# Designing a minibinder for a cyclic diguanosine monophosphate-binding protein

The target is a cyclic diguanosine monophosphate-binding protein from Pseudomonadota.

Target sequence: MPTERRHFVRVAFDAPAFLATPSALIEVEVVDLSFKGALVRIASPSALRVGMHTQLSITLAVMEVGIIMTTEVAHIDGNQVGLLCRSIDLDSMTHLRRLIELQLNDPALLDREFKALVSV

Starting binder sequence: NEEDEERIEFLASMLKALKKIVKEAKKSGKKKEEIKKLLVEFGKKVPKKYRPDGMKAIKFLLKRLQ

Predicted complex (target, then binder):
Amino acid sequence: MPTERRHFVRVAFDAPAFLATPSALIEVEVVDLSFKGALVRIASPSALRVGMHTQLSITLAVMEVGIIMTTEVAHIDGNQVGLLCRSIDLDSMTHLRRLIELQLNDPALLDREFKALVSV
Amino acid sequence: NEEDEERIEFLASMLKALKKIVKEAKKSGKKKEEIKKLLVEFGKKVPKKYRPDGMKAIKFLLKRLQ
């Protein structure tokens, strides 16, 4: 078993998205997603810096609904960029929960992850 | 800092508006070519400094249409 320090469930999917930065919209590919944040792949991350405030916007193809997450760049490793979730609105949280439930089929685990994110 | 937040907010709201155009047009049964015209028309109204980003978003959304 991997020695993972993370306590949040991750949804692994390969989805296109946009990252809004102070300088531009950047097209990114979401590698994984959780209530704690996201790992994205960016062809040219040269405009990004650790600590930069950004907003991640994902369109779910199946439902044509989005997940919008206010984020902070936590790490940059080549073309992979880790984004820390700073906030997520209620609608986006609902869509992310639904996505996680489809992948895990375990609502009780989802409730614990949700409470940890919003400090309930 | 304040300028950065304003730019992020504008780009985010522009993307949201473009997605809304696509959503509403698909609900009304419009074809891809009609949706493209609506998106391009919106893009012409985008302030000059954000037009490259608007075009990026429009191309992204058009690639995801069926």
């Amino acid at each position: 078993m991997p020695t993972e320090r993370r306590h949040f469930v991750r949804v692994a999917f390969d989805a296109p998205a946009f990252l809004a930065t102070p300088s531009a919209l950047i097209e990114v590919e979401v590698v994984d997603l959780s209530f704690k944040g996201a790992l994205v792949r960016i062809a040219s991350p040269s405009a990004l810096r650790v600590g930069m405030h950004t907003q991640l916007s994902i369109t779910l193809a199946v439902m044509e609904v989005g997940i919008i997450m206010t984020t902070e760049v936590a790490h940059i490793d080549g073309n992979q960029v880790g984004l820390l979730c700073r906030s997520i609105d209620l609608d986006s949280m609902t869509h992310l929960r639904r996505l996680i439930e489809l992948q895990l089929n375990d609502p009780a685990l989802l409730d614990r992850e949700f409470k940890a994110l919003v400090s309930v | 800092n304040e300028e950065d937040e304003e730019r992020i907010e504008f780009l985010a709201s522009m993307l949201k508006a473009l997605k809304k155009i696509v959503k509403e047009a698909k609900k009304s049964g419009k074809k891809k070519e009609e949706i493209k015209k609506l998106l391009v028309e919106f893009g012409k109204k985008v302030p000059k400094k954000y037009r490259p980003d608007g075009m990026k978003a429009i191309k992204f959304l058009l690639k995801r249409l069926q």

All structures and outcomes here are computed rather than measured, with each design judged at its predicted interface.

## Helix 3 and the target's strands

Problem: The starting binder is the first parent. Its F60 packs against target P16, F18 and E27, while A12 grazes target Q55 and K26 grazes target E64. Is binding preserved with the replacements A12T, K26M and F60M?

Solution: No, predicted binding is greatly reduced. T12 hydrogen-bonds to target Q55, M60 keeps the ring's partners, and M26 makes no lasting contact. These contacts leave the large drop unexplained.

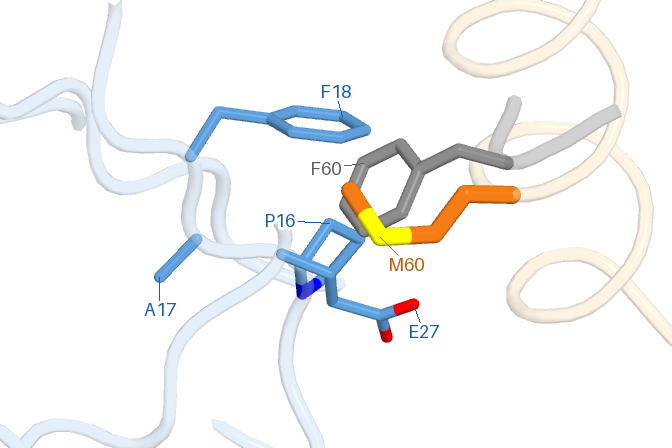
F60M beside target P16, F18 and E27, with the old side chain gray, the new one orange and target residues blue. In every panel, a dashed line is a polar contact in that particular model; the text goes by what most predictions agree on, which may be fewer bonds.

Problem: Binder D53 packs against target A24 and L25 and hydrogen-bonds to the latter's backbone, while K23 brushes target E64. Does a design with K23G, D53E and F60H bind more or less avidly than the parent?

Solution: Far less avidly, by prediction. E53 loses target L25, G23 only grazes target M63, and H60 hydrogen-bonds to target E27 but leaves P16. The longer glutamate may overshoot the backbone that aspartate reaches.

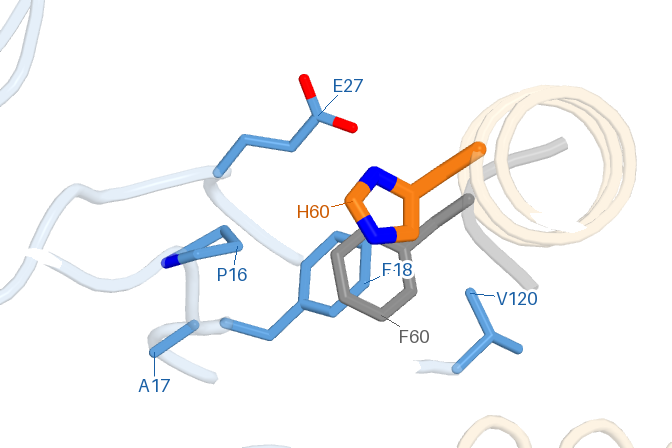
F60H with target P16, F18 and E27.

## Helix 1 and the loop at target P22

Problem: Binder I8 nestles among target T21, P22, H53 and T54. Would I8W with A12V hurt the binder's grip?

Solution: Yes, modelled binding weakens severely, and no reliable placement emerges. Tryptophan may be too bulky for this niche, though valine could contribute.

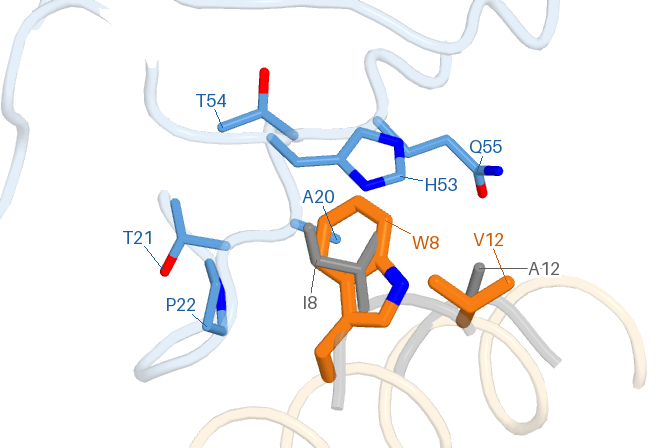
I8W and A12V near target T21, P22 and Q55.

Problem: Binder L11 rests on target A24 and L25, L15 rests on target F18, and K63 has no regular partner. Evaluate the effect of L11M, L15T and K63L on affinity.

Solution: Predicted affinity falls sharply. The binder shifts, bringing M11 to target A20 and T15 to target V65 and I68, while L63 stays free. Binder K19 trades its hydrogen bonds to target S57 and T59 for contacts with V65, G66 and D91. The original leucines probably help hold the helix in register.

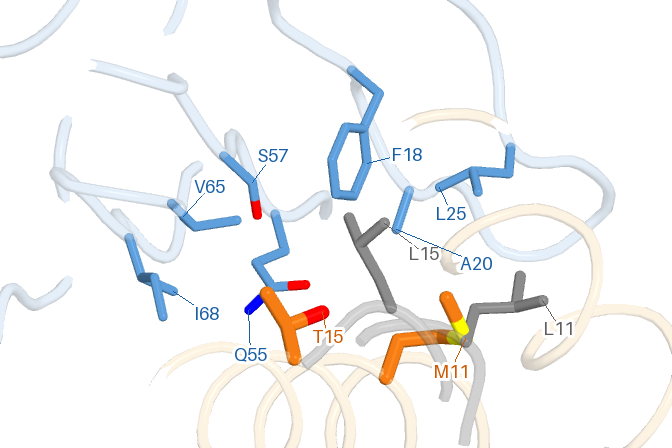
L11M and L15T with target F18, A20, L25 and I68.

Problem: Binder V22 and Y50 make no sustained target contact, and K26 only skims target E64. What do V22I, K26A and Y50F do to binding?

Solution: They weaken predicted binding. None of the new residues engages the target. Losing a positive charge near target E64 might matter, but the contacts explain little.

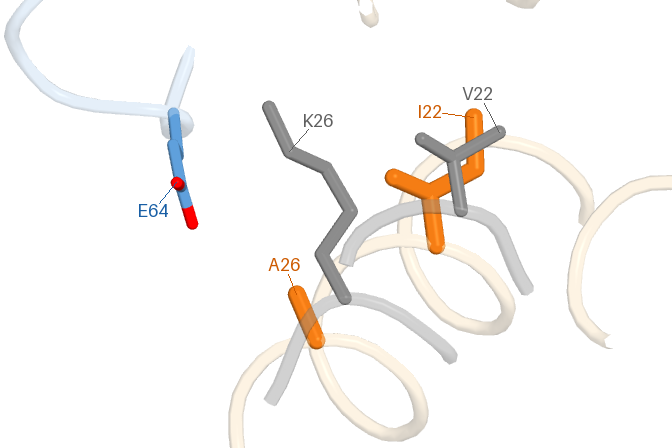
K26A and V22I, shown with target E64.

Problem: Binder D4 lies against target P22, and K19 hydrogen-bonds to target S57 and T59. Is binding preserved with D4E and K19L?

Solution: No, it is predicted to be much reduced, with the binder's position uncertain. Leucine cannot hydrogen-bond to those hydroxyls, a plausible cost that cannot be separated from D4E.

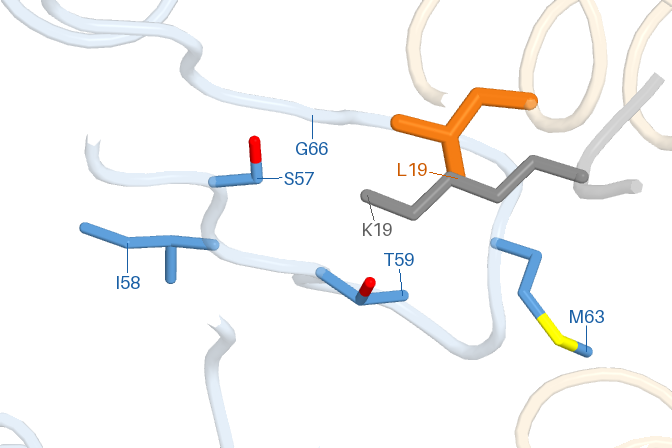
K19L beside target S57 and T59.

Problem: Binder L11 contacts target A24 and L25, whereas L61 has no steady partner. Does a design with L11R and L61F bind more or less avidly?

Solution: More avidly in the prediction, so it becomes the parent. R11 hydrogen-bonds to the backbone of target T21, P22 and S23 and packs along S23, A24 and L25. Arginine seems suited to this loop, offering a greasy stem and a tip that donates to backbone carbonyls. F61 stays off the target, though it may help indirectly.

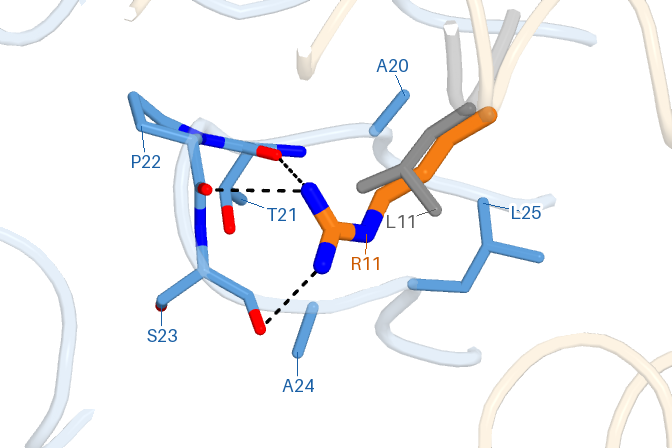
L11R with the target segment from A20 to L25.

Problem: Binder R11 now holds that loop, and A12 brushes target A20 and Q55. Would R11L with A12N hurt the grip?

Solution: Yes, computed binding weakens greatly. L11 packs against target A20 and L25 without the backbone bonds, and binder I8 loses target H53 and T54. N12 bonds to target Q55, apparently too little compensation. This supports a role for arginine, although N12 may itself be costly.

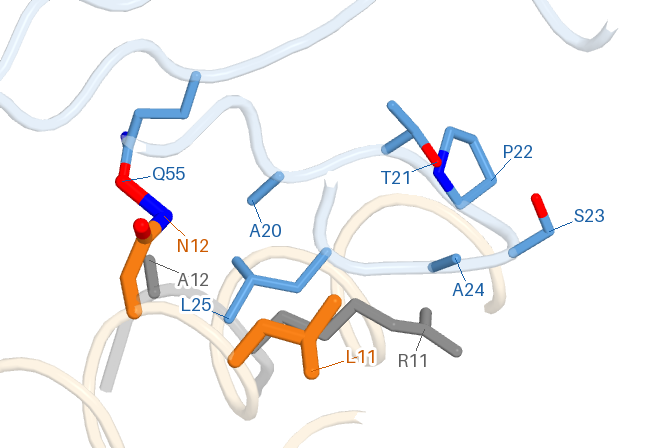
R11L and A12N with target A20 to L25 and Q55.

## The flanks of the interface

Problem: Binder F60 covers target P16, F18 and E27, while K16 has no lasting contact. Evaluate the effect of K16Y and F60Q on affinity.

Solution: Predicted affinity drops steeply. Y16 finds no partner, and Q60 loses target P16. Binder K56 leaves target F18, and binder R64 switches its salt bridge from target E27 to D14. Like histidine, glutamine may be too polar to cover the proline.

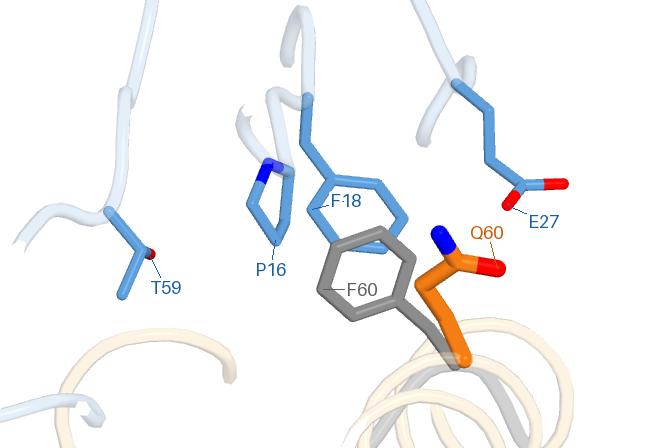
F60Q with target P16, F18 and E27.

Problem: Binder I8 packs against target A20, T21, P22, H53 and T54. Binder K19 touches target S57 and T59, and R64 meets target P16 and E27. What do I8L, K19G and R64H do to binding?

Solution: They weaken it greatly in the model. L8 loses target P22, while G19 and H64 give up their partners for target M63. The missing hydrogen bond and salt bridge probably hurt, and glycine may also loosen the helix.

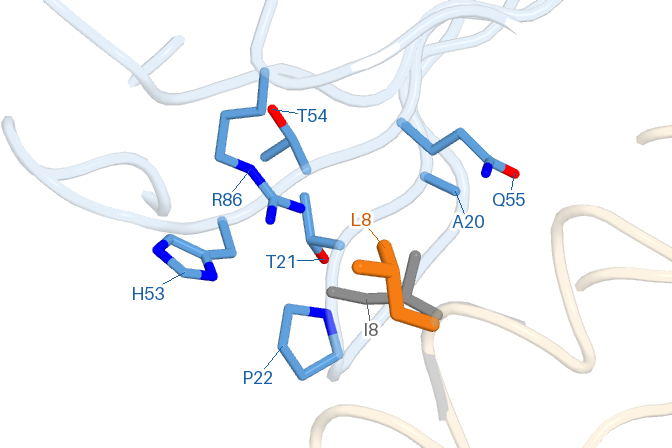
I8L among target A20, T21, P22, H53 and T54.

Problem: Binder I8 sits in its niche, while K56 lies on target F18 and hydrogen-bonds to the backbone of target L25. Is binding preserved with I8E and K56Q?

Solution: No, predicted binding falls drastically, and the model cannot settle on a complex. Burying glutamate could be costly, as could shortening the lysine's reach.

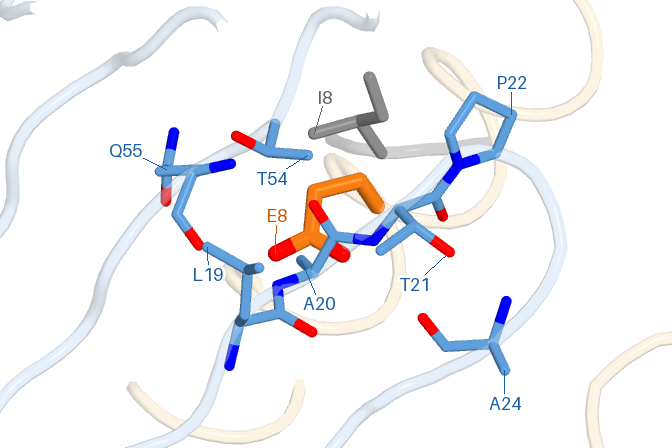
I8E near target T21, P22 and T54, overlaid on the parent's pose.

## Around target A20 to L25

Problem: Binder R7 leans on target P22, D53 holds target A24 and L25, and A57 touches target F18. Does a design with R7I, D53V and A57I bind more or less avidly?

Solution: Much less avidly, by prediction, with no dependable pose. Valine's side chain cannot hydrogen-bond to the target backbone, and isoleucine may crowd the space that A57 fills.

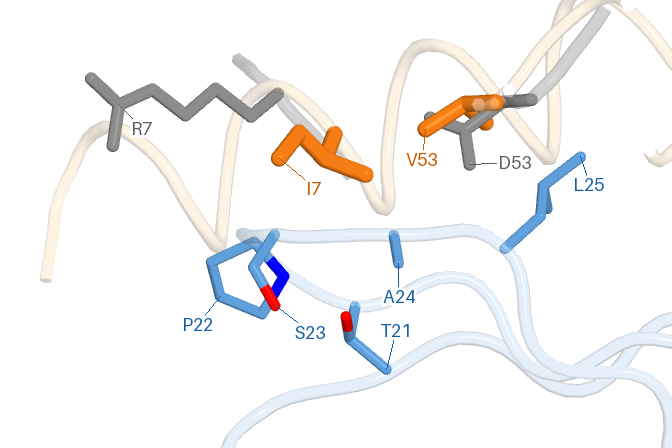
D53V and R7I near target P22 to L25, overlaid on the parent's pose.

Problem: Binder D4 touches target P22, and D53 bonds to the backbone of target L25. Would D4F with D53W hurt the grip?

Solution: Yes, a large loss is predicted, and the docking becomes uncertain. Both replacements swap a small acid for a large ring, which may not fit beside the loop.

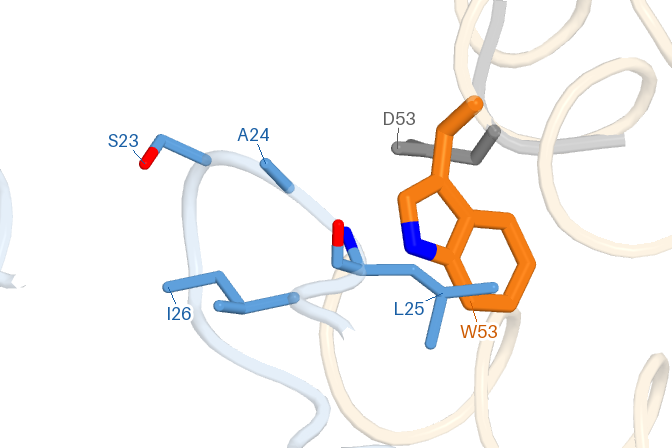
D53W near target A24 and L25, overlaid on the parent's pose.

Problem: Binder I8 fills the niche by target T21, A12 skims target A20 and Q55, and V22 touches target V120. Evaluate the effect of I8T, A12T and V22I on affinity.

Solution: Predicted affinity increases, making this design the parent. T8 packs against target A20, T21, T54 and Q55 and hydrogen-bonds to the T21 backbone. T12 bonds to target Q55 and packs on I68, which binder K16 now also reaches. I22 leaves the target, and the bonds from binder E5 to target H53 and binder K19 to target S57 disappear.

Threonine plausibly suits both sites by combining compact packing with a hydroxyl. However, A12T and V22I each appear in earlier, poorer designs, so context may matter.

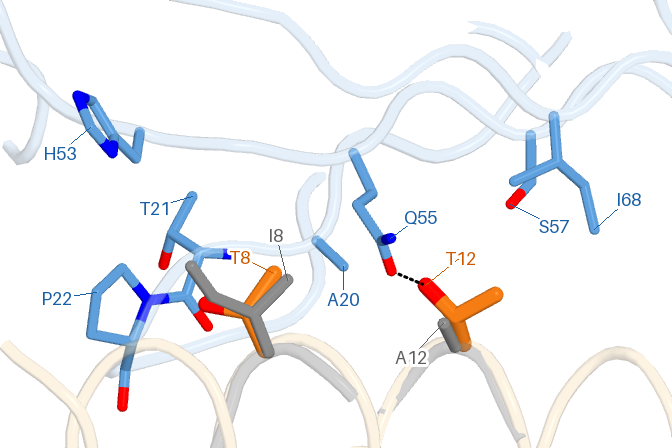
I8T and A12T with target T21, Q55 and I68.

Problem: Binder R7 still rests on target P22, and D53 on target A24 and L25. What do R7W and D53S do to binding?

Solution: They weaken predicted binding severely, leaving no trustworthy arrangement. Serine may lack the reach or charge of aspartate, or tryptophan may crowd the loop.

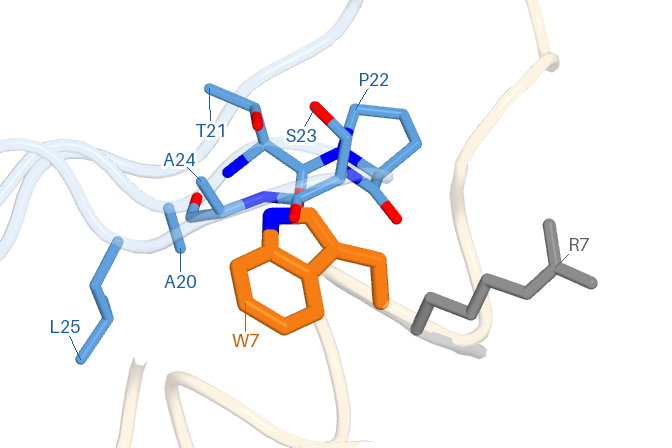
R7W near target P22, overlaid on the parent's pose.

## The faces at target F18 and I68

Problem: Binder K16 touches target I68, K27 has no steady partner, and F60 spans target P16, F18 and E27. Is binding preserved with K16V, K27E and F60M?

Solution: Yes, predicted binding is essentially preserved, and the parent stays. V16 only brushes target I68, and binder E27 stays free. M60 keeps the ring's partners, while binder K19 regains target S57 and binder R64 forms a salt bridge with target D14. Nonpolar coverage, rather than aromaticity, may be what position 60 needs.

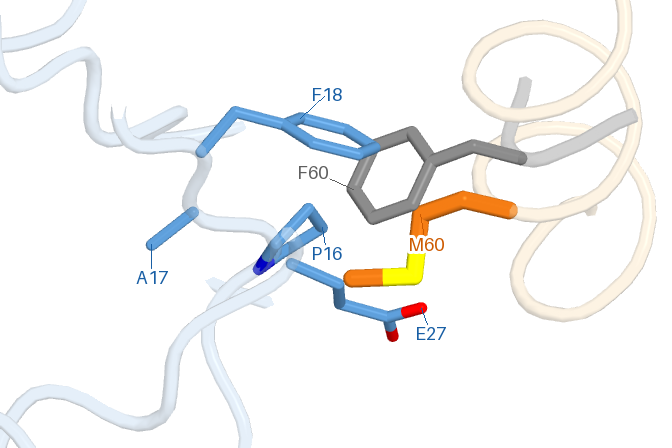
F60M with target P16, A17, F18 and E27.

Problem: Binder F42, in helix 2, has no lasting target contact, unlike F60. Does a design with F42Y and F60M bind more or less avidly?

Solution: About equally avidly in the model, so the parent is retained. Y42 stays off the target, M60 again covers the same patch, and binder R64 again reaches target D14. Methionine thus seems an unlikely sole cause of the first design's drop.

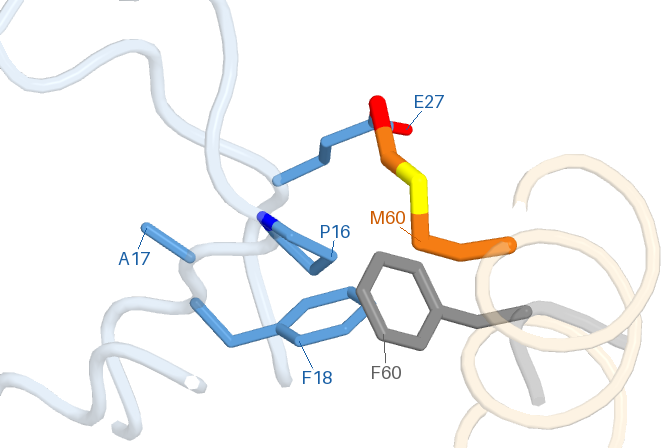
F60M beside target P16, F18 and E27.

Problem: Binder T12 contacts target Q55 and I68, M14 has no regular partner, and F60 covers the patch at target F18. Would T12F, M14R and F60R hurt the grip?

Solution: Yes, predicted binding weakens greatly, with no convincing placement. F12 replaces a hydroxyl with bulk, R60 brings charge to a largely nonpolar patch, and R14 might disturb the fold. Their contributions cannot be separated.

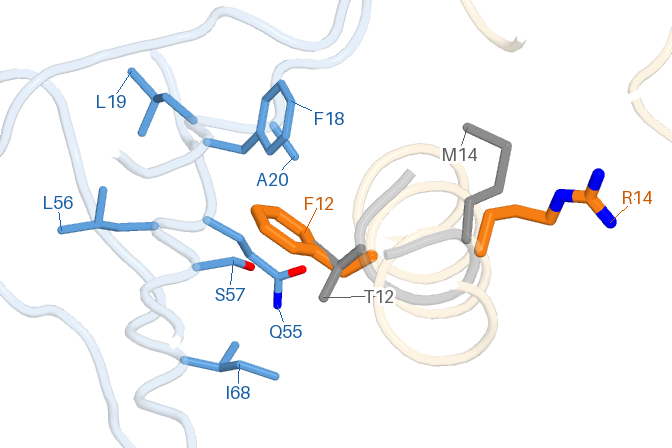
T12F and M14R with target F18, Q55 and I68, overlaid on the parent's pose.

## What this target wants

The best design carries I8T, L11R, A12T, V22I and L61F. It has a confidently modelled interface and is predicted to bind far better than the start.

Final binder sequence: NEEDEERTEFRTSMLKALKKIIKEAKKSGKKKEEIKKLLVEFGKKVPKKYRPDGMKAIKFFLKRLQ

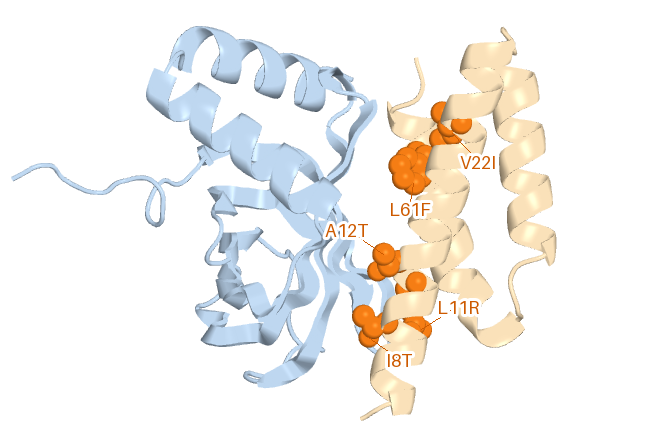
The final complex, with the target pale blue, the binder pale orange and side chains that differ from the start as orange spheres.

On binder helix 1, the predictions favor arginine at 11 to bond with the backbone of target T21 to S23, and compact threonines at 8 and 12 for target T21 and Q55. They also favor keeping L15 against target F18 and L25, and K19 bonded to target T59.

On helix 3, they favor D53 and K56 at the backbone of target L25, a small A57 against target F18, and R64 paired with target E27. Position 60 appears to want phenylalanine or methionine over target P16 and F18.

Because replacements come in groups, the warnings are inferences. The predictions disfavor large rings at binder positions 4, 7, 8 and 12, polar or charged residues at 60, and the loss of R11, K19 or D53.